Student: How does a nanobody grip a patch of helices and loops that mixes greasy side chains with polar and charged ones? The target is a HigA family addiction module antidote protein from Aeromonas.

Target sequence: MHNPPHPGELLGKKIGLKIAEAARRLGVSRVSLSRVVNCRASLTSELAYRLELAGCGMASSWLAMQNDYDLAVIRKGPQPAVKALHNEEEIK

Starting nanobody: QVQLQESGGGLVQPGGSLRLSCAASGSIFSASALGWYRQPPGKQREWVATIYNPFFTHYADSVKGRFAISRDNAKNTVYLQMNDLKPEDTAVYYCNARNLAWTSWGQGTQVTVSS

Computed backbone of the complex, before any changes:
């Protein structure tokens, strides 16, 4: 997947409330929620589940978006020489 | 885990349109993400489009503005509307459904864009 969006982009569109009010209803700090909406912090599993309880999407879908974003960022960065954990013969 | 079957592929002229369908044997609501991938001749499989939950779509740059992924919950089906088709869109197109526990692929449907 190339250039997946940070889930904060969708969250900002889906909230429909001012950040302060949304944070109050979700039981998180305004700063914490603002950072996610501004794509400066990861959407955690705790927030994903609270969004589901609040009727705002499925927790598993929010986490899938975050995972796709995180992996895309990592794939663009440098990696050390990584060795296989198993020999071909052990896999077979 | 769901079983997936694509249909709607075929031969089309450049600039033409096709709609691909992906019928699922189980509820597509069990998936966190639904998507389309393609394998051009002699190349590796590449990502085309994803839909997370009913409304959030994301597209590869090469198809953005020309392709649209959608779902019909009543028919338990995922669609790919392909417009303004180009020869470079020639590939076998695969439907995909996944969550944290499993991933399922369809068998593929051939799309050929040629004069």
């Amino acid at each position: 997947m190339h250039n997946p969006p940070h889930p904060g982009e969708l969250l900002g569109k889906k909230i429909g409330l001012k950040i302060a009010e949304a944070a109050r209803r979700l039981g998180v700090s305004r700063v914490s929620l603002s950072r996610v909406v501004n794509c400066r912090a990861s959407l955690t599993s705790e927030l994903a589940y609270r969004l589901e309880l609040a009727g705002c999407g499925m927790a598993s879908s929010w986490l899938a978006m975050q995972n796709d974003y995180d992996l895309a960022v990592i794939r663009k960065g440098p990696q050390p020489a990584v060795k296989a954990l198993h020999n071909e013969e052990e896999i077979k | 885990q769901v079983q997936l079957q694509e249909s709607g592929g075929g031969l089309v002229q450049p600039g033409g349109s096709l709609r691909l369908s992906c019928a699922a044997s189980g509820s597509i609501f069990s998936a966190s993400a639904l998507g389309w991938y393609r394998q051009p001749p002699g190349k590796q499989r590449e990502w085309v489009a994803t839909i997370y939950n009913p409304f959030f779509t994301h597209y590869a740059d090469s198809v953005k503005g020309r392709f649209a992924i959608s779902r019909d919950n009543a028919k338990n089906t995922v669609y790919l509307q392909m417009n303004d088709l180009k020869p470079e869109d020639t590939a076998v197109y695969y439907c995909n459904a996944r969550n944290l526990a499993w991933t399922s692929w369809g068998q593929g449907t051939q799309v050929t864009v040629s004069s």

Tutor: It has to cover nonpolar surface while giving buried polar groups a partner. The structures and outcomes here all come from prediction, with no assay behind them. Numbering runs sequentially along each chain, without an antibody scheme.

At the start, the binder's CDR2 puts Tyr52 against target Ala64, Met65 and Asp68, and Phe56 against target Pro5, Leu10 and Met65. Binder His58 and framework Trp47 meet the target's N-terminal loop. In CDR1, Ser32 contacts target Ser60 and Ser61, while CDR3's Arg98 forms a salt bridge with target Asp68.

Student: What happens with F29V, S32L and F56L together?

Tutor: The design is predicted to bind more weakly, and has no reliable pose. In CDR1, Phe29 only grazes target Met58, but Ser32 sits close against the target, and Phe56 covers a nonpolar patch. Crowding at 32 or reduced coverage at 56 could be responsible.

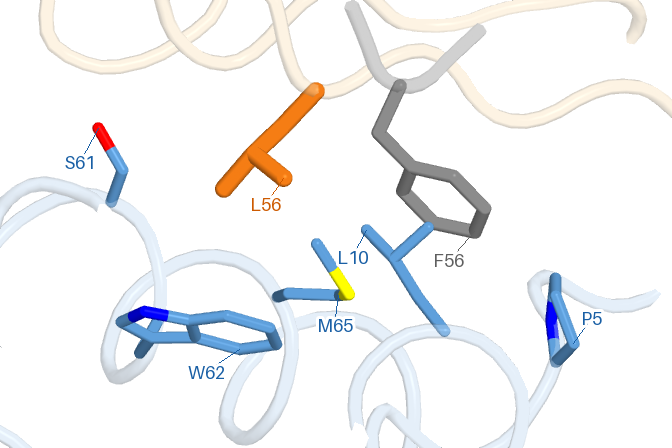
F56L beside target Pro5, Leu10 and Met65, with the old side chain gray, the new one orange and target residues blue. Each close-up shows one of several predicted models, with close polar atoms joined by dashes; the text follows the consensus of the predictions, so the two can differ.

Student: And F29G, Y52D and N53K?

Tutor: Computed binding goes down sharply, again without a dependable pose. Binder Phe29 and Asn53 make only light contact, whereas Tyr52 hydrogen-bonds to target Asp68. Aspartate there could set acid against acid, though this design cannot isolate that effect.

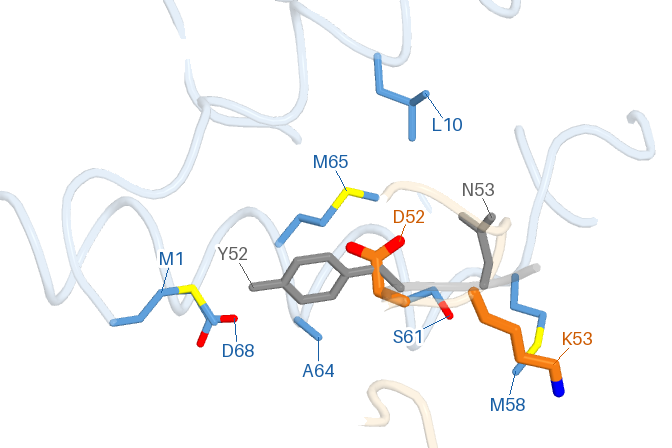
Y52D and N53K laid onto the earlier pose, near target Ser61, Met65 and Asp68.

Student: What about P54D, in CDR2?

Tutor: It comes out ahead in the prediction and becomes the parent sequence. Neither residue touches the target steadily. However, neighbouring binder Asn53 now rests on target Gly57 and hydrogen-bonds to Ser61 and the Met58 backbone, while binder Trp47 leaves target His2. Removing proline's rigid ring may let the loop settle differently.

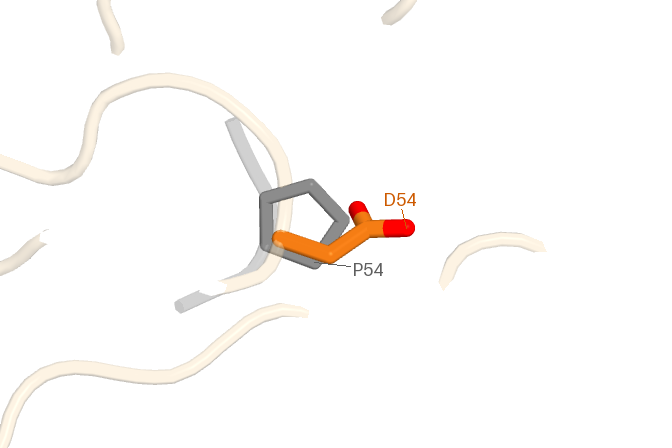
P54D, with no target residue close enough to be drawn.

Student: How does Y52F do on that parent?

Tutor: It is less likely to bind, by the model. The ring keeps target Ala64 and Met65 and adds Ser61, and binder Trp47 regains target His2. But the hydrogen bond to target Asp68 goes with the hydroxyl, suggesting that the extra packing cannot replace it.

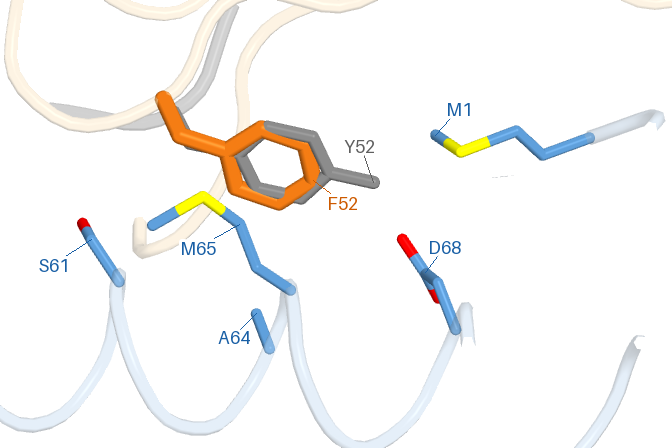
Y52F beside target Ser61, Ala64, Met65 and Asp68.

Student: Suppose we combine Y52L and F56D?

Tutor: That falls far behind in the prediction, with no trustworthy pose. Leucine cannot supply the tyrosine's bond to target Asp68, and aspartate brings charge to where Phe56 covers target Pro5, Leu10 and Met65. Either could be costly.

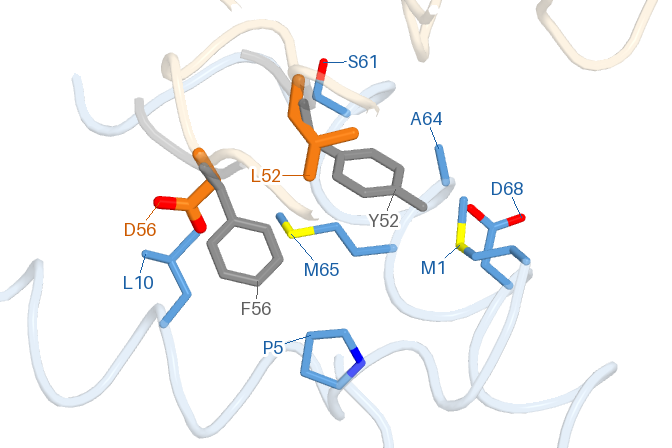
Y52L and F56D overlaid on the earlier pose, near target Pro5, Leu10, Met65 and Asp68.

Student: What does S32L do alone?

Tutor: It is predicted to bind much more weakly, and the model cannot place it confidently. Binder Ser32 lies against target Ser60, with a backbone hydrogen bond to target Ser61. A bulky leucine probably obstructs that close approach.

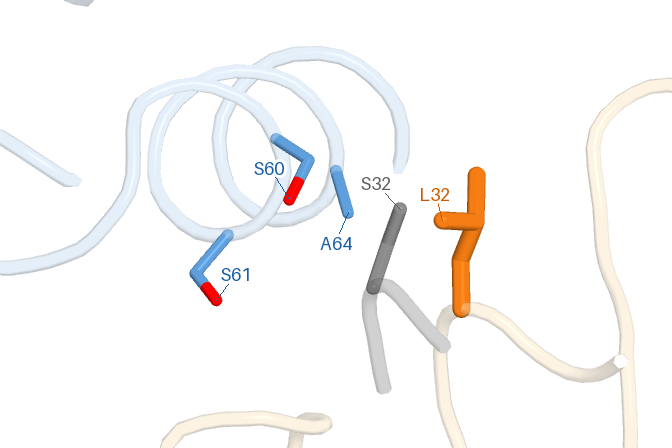
S32L beside target Ser60, Ser61 and Ala64.

Student: And Y52R?

Tutor: Computed binding drops steeply, and no firm pose emerges. Arginine could in principle pair with target Asp68, but binder Arg98 starts out as that acid's partner. A flexible, charged chain may also be a poor substitute for a ring lying across target Ala64 and Met65.

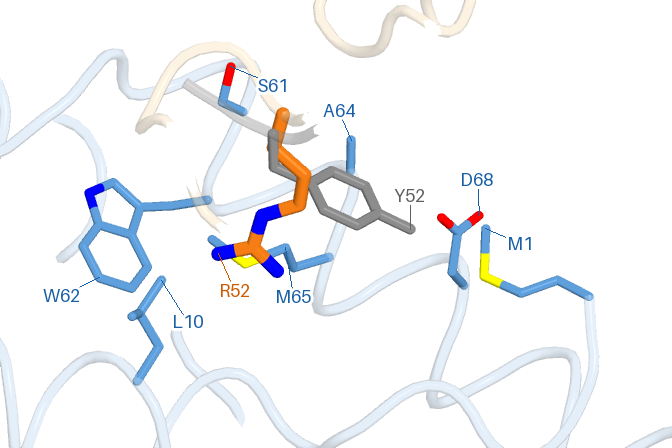
Y52R laid onto the earlier pose, near target Ala64, Met65 and Asp68.

Student: What comes of A31L with F55L?

Tutor: This design is predicted to bind more tightly, so both mutations enter the parent sequence. In CDR1, Leu31 only brushes target Met58 and Ser61. In CDR2, Leu55 keeps phenylalanine's contacts with target Leu10, Lys14 and Trp62, and trades Gly57 for Ser61 and Met65.

Binder Leu100, in CDR3, also reaches target Ser60 and Leu63, while binder Asn53 gives up its hydrogen bonds and Gly57 contact to lie on target Met58. Leucine may fit the nonpolar patch better than the ring, but neither mutation can take sole credit.

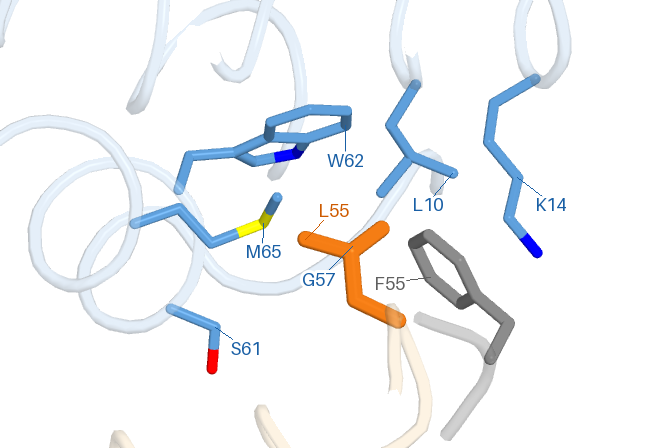
F55L among target Leu10, Lys14, Ser61, Trp62 and Met65.

Student: How about S30E, D54S and L55A?

Tutor: The design is far less likely to bind, by the model. Binder Glu30 leans more fully on target Met58, Ser54 makes only glancing contacts, and Ala55 loses leucine's steady packing. A backbone hydrogen bond to target Ser61 appears at binder Asn53 but vanishes at Ser32. Uncovering the patch around target Leu10 and Trp62 is a plausible cause.

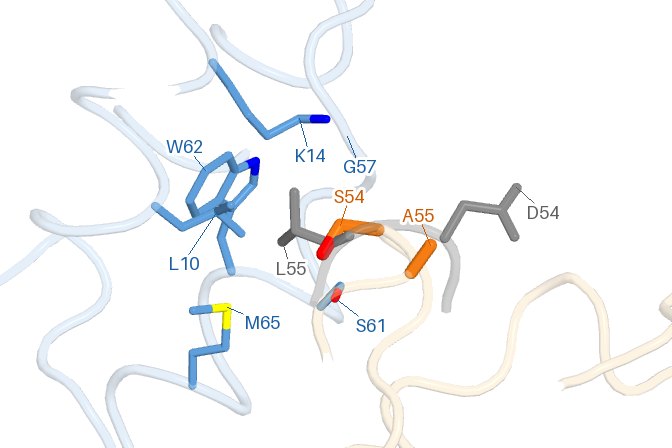
L55A and D54S near target Leu10, Lys14, Ser61 and Trp62.

Student: What does N53G change?

Tutor: Computed binding stays about level, and the parent is kept. Asparagine's packing on target Met58 gives way to a backbone hydrogen bond with target Ser61, and binder Leu55 picks up target Gly57. The side chain seems dispensable here.

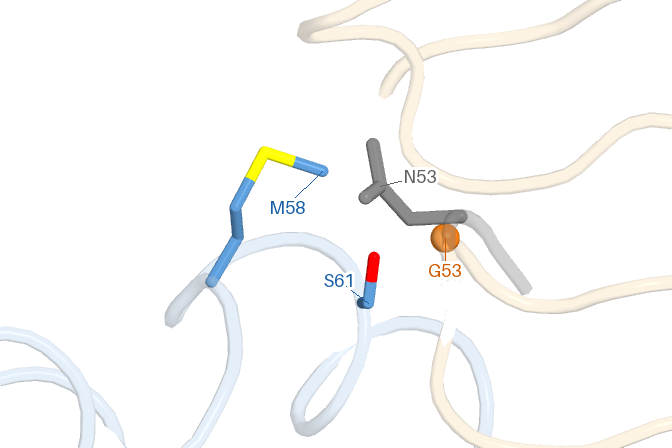
N53G beside target Met58 and Ser61.

Student: And L55I with L100R?

Tutor: The pair comes out behind in the prediction. Binder Ile55 retains only target Lys14, and Arg100 loses leucine's hold on target Ser60 and Leu63. Isoleucine branches nearer the backbone and may fit less well, but both positions lose packing, so the blame is uncertain.

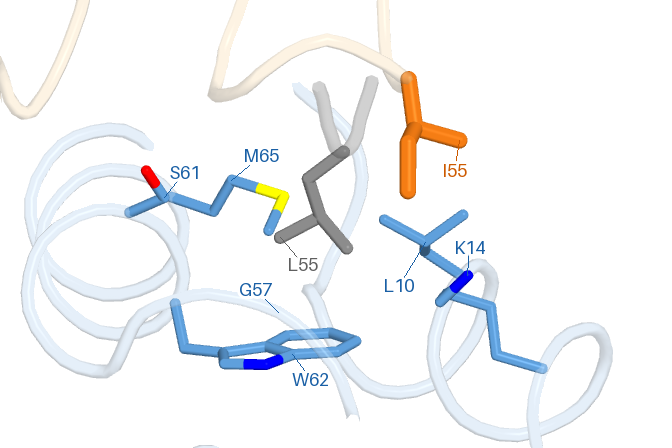
L55I near target Leu10, Lys14, Trp62 and Met65.

Student: What about S30G, in CDR1?

Tutor: Predicted binding is essentially unchanged, so the parent stands. Serine and glycine both just skim target Met58 and Ser60, suggesting that this hydroxyl contributes little.

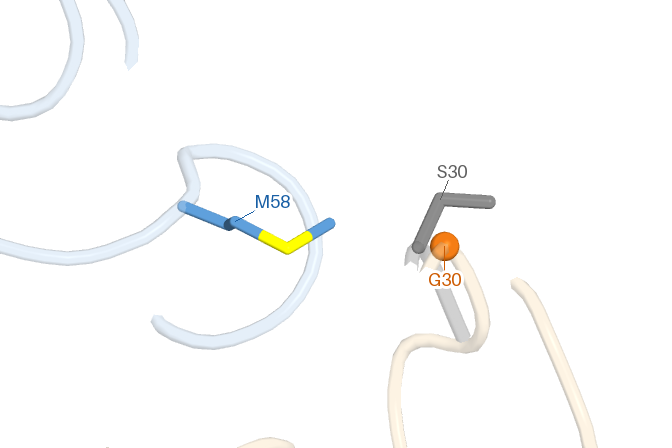
S30G next to target Met58.

Student: How do L55A, F56Y and L100I fare?

Tutor: They leave the design far behind in the prediction, without a credible pose. Alanine again shortens the side chain covering target Leu10 and Trp62, tyrosine adds a hydroxyl near nonpolar target Pro5 and Met65, and isoleucine changes the shape facing target Ser60 and Leu63. Their effects cannot be separated.

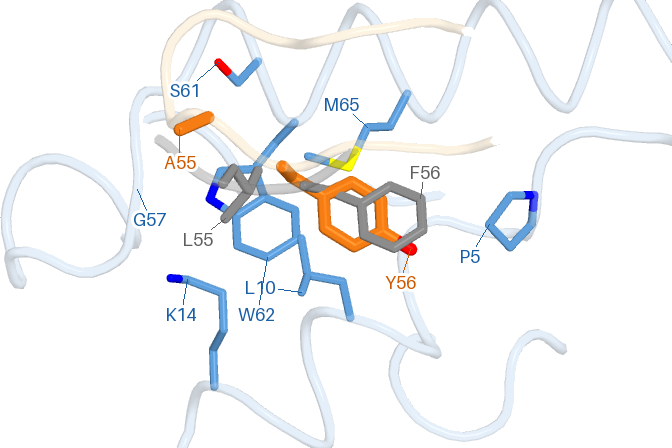
F56Y and L55A near target Pro5, Leu10, Trp62 and Met65.

Student: And S32N together with N53F?

Tutor: Computed binding goes down heavily, and the pose is unresolved. In the parent, binder Ser32 hydrogen-bonds to both target Ser60 and Ser61, and Asn53 rests on target Met58. Both replacements are larger and could crowd this stretch.

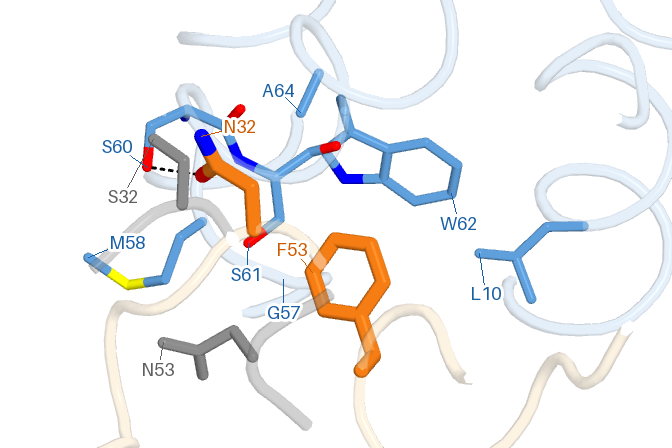
S32N and N53F near target Met58, Ser60 and Ser61.

Student: What does H58F do?

Tutor: It is predicted to bind far more weakly. Binder His58 packs against target Met1, Pro4 and Pro5 and hydrogen-bonds to the backbone of His2 and Asn3. Phenylalanine cannot make those bonds and lies on target Pro5 and Leu10. Binder Phe56 gains target Lys14 and Trp62, while binder Leu55 loses target Leu10, Ser61 and Trp62. The two rings may be displacing the leucine.

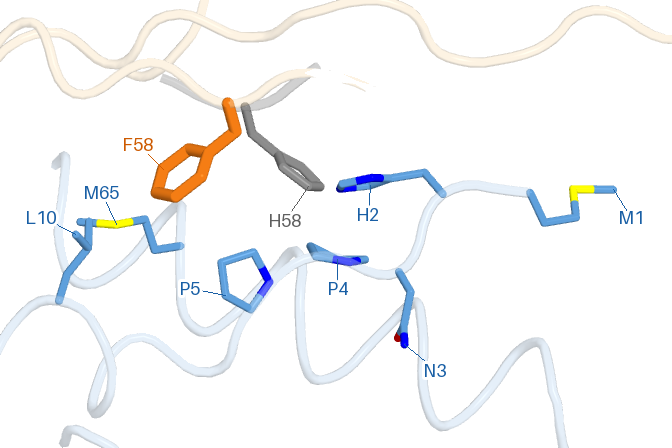
H58F near target His2, Asn3, Pro4, Pro5 and Leu10.

Student: What if N53G, F56G and H58F are combined?

Tutor: That design comes out ahead in the prediction and becomes the parent sequence. The pose shifts: binder Gly56 has no steady contact, and Phe58 takes over target Pro5, Leu10 and Met65, the patch Phe56 covers in the previous parent. Binder Gly53 only grazes target Met58 and Ser61, Trp47 moves from target Met1 to Asn3 and Pro4, and Leu100 loses target Leu63.

Since N53G alone is neutral and H58F alone lowers computed binding sharply, the mutations appear to depend on one another. Removing the ring at 56 probably makes room for the one at 58, though F56G is never tested alone.

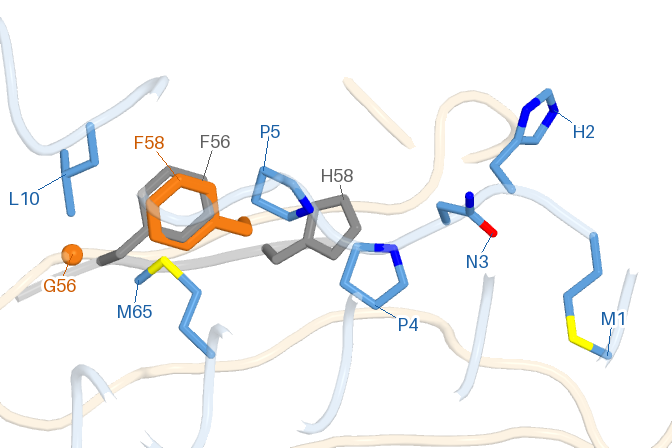
H58F and F56G near target Pro5, Leu10 and Met65.

Student: And S32N with L100K?

Tutor: The model makes that less likely to bind. Binder Asn32 keeps the packing and hydrogen bond with target Ser60 but loses the backbone bond to Ser61, and Lys100 lets go of target Ser60. Binder Asp54 gains contact with target Gly57 and Met58, including a hydrogen bond to the latter's backbone, but that apparently does not offset the losses.

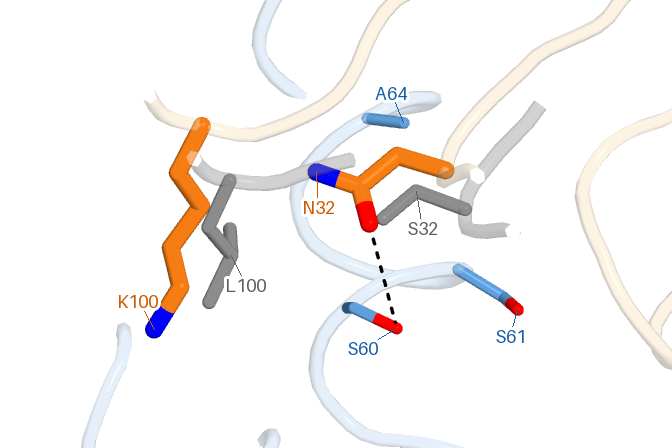
S32N and L100K near target Ser60, Ser61 and Ala64.

Student: Which design is best overall?

Tutor: The one carrying A31L, N53G, P54D, F55L, F56G and H58F. It comes out far ahead of the start in the prediction, with a moderately confident interface.

Final nanobody: QVQLQESGGGLVQPGGSLRLSCAASGSIFSLSALGWYRQPPGKQREWVATIYGDLGTFYADSVKGRFAISRDNAKNTVYLQMNDLKPEDTAVYYCNARNLAWTSWGQGTQVTVSS

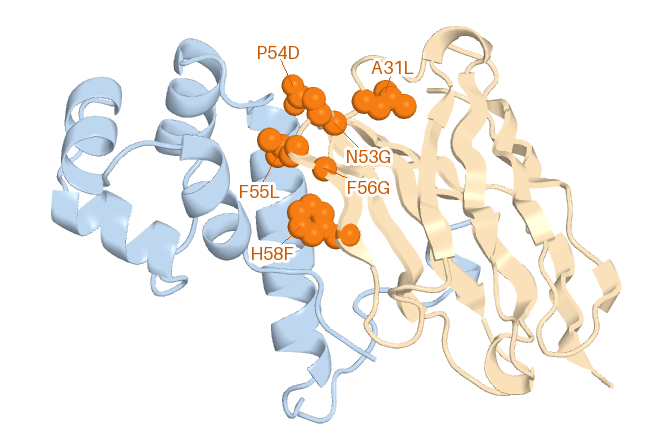
The whole final complex, with the target pale blue, the binder pale orange and side chains that differ from the start as orange spheres.

Student: So what does this target want from a binder?

Tutor: The predictions favor nonpolar cover with a few well-placed polar partners. Leucine at binder position 55 packs against target Leu10, Ser61, Trp62 and Met65, while its backbone hydrogen-bonds to Lys14. One phenylalanine covers target Pro5, Leu10 and Met65, best from position 58 with glycines at 53 and 56.

Tyrosine at binder position 52 supplies both a ring for target Ala64 and Met65 and a hydroxyl for Asp68, which also pairs with binder Arg98. Small, polar Ser32 suits the close approach to target Ser60 and Ser61. Binder Leu100 rests on target Ser60, and Trp47 on the N-terminal loop. At 54, aspartate is favored over proline, probably through loop shape.

The predictions argue against bulk at 32, replacing Tyr52, and phenylalanines at both 56 and 58. Shrinking Leu55 or putting a positive charge at 100 also looks unfavorable, although that evidence comes only from combined mutations.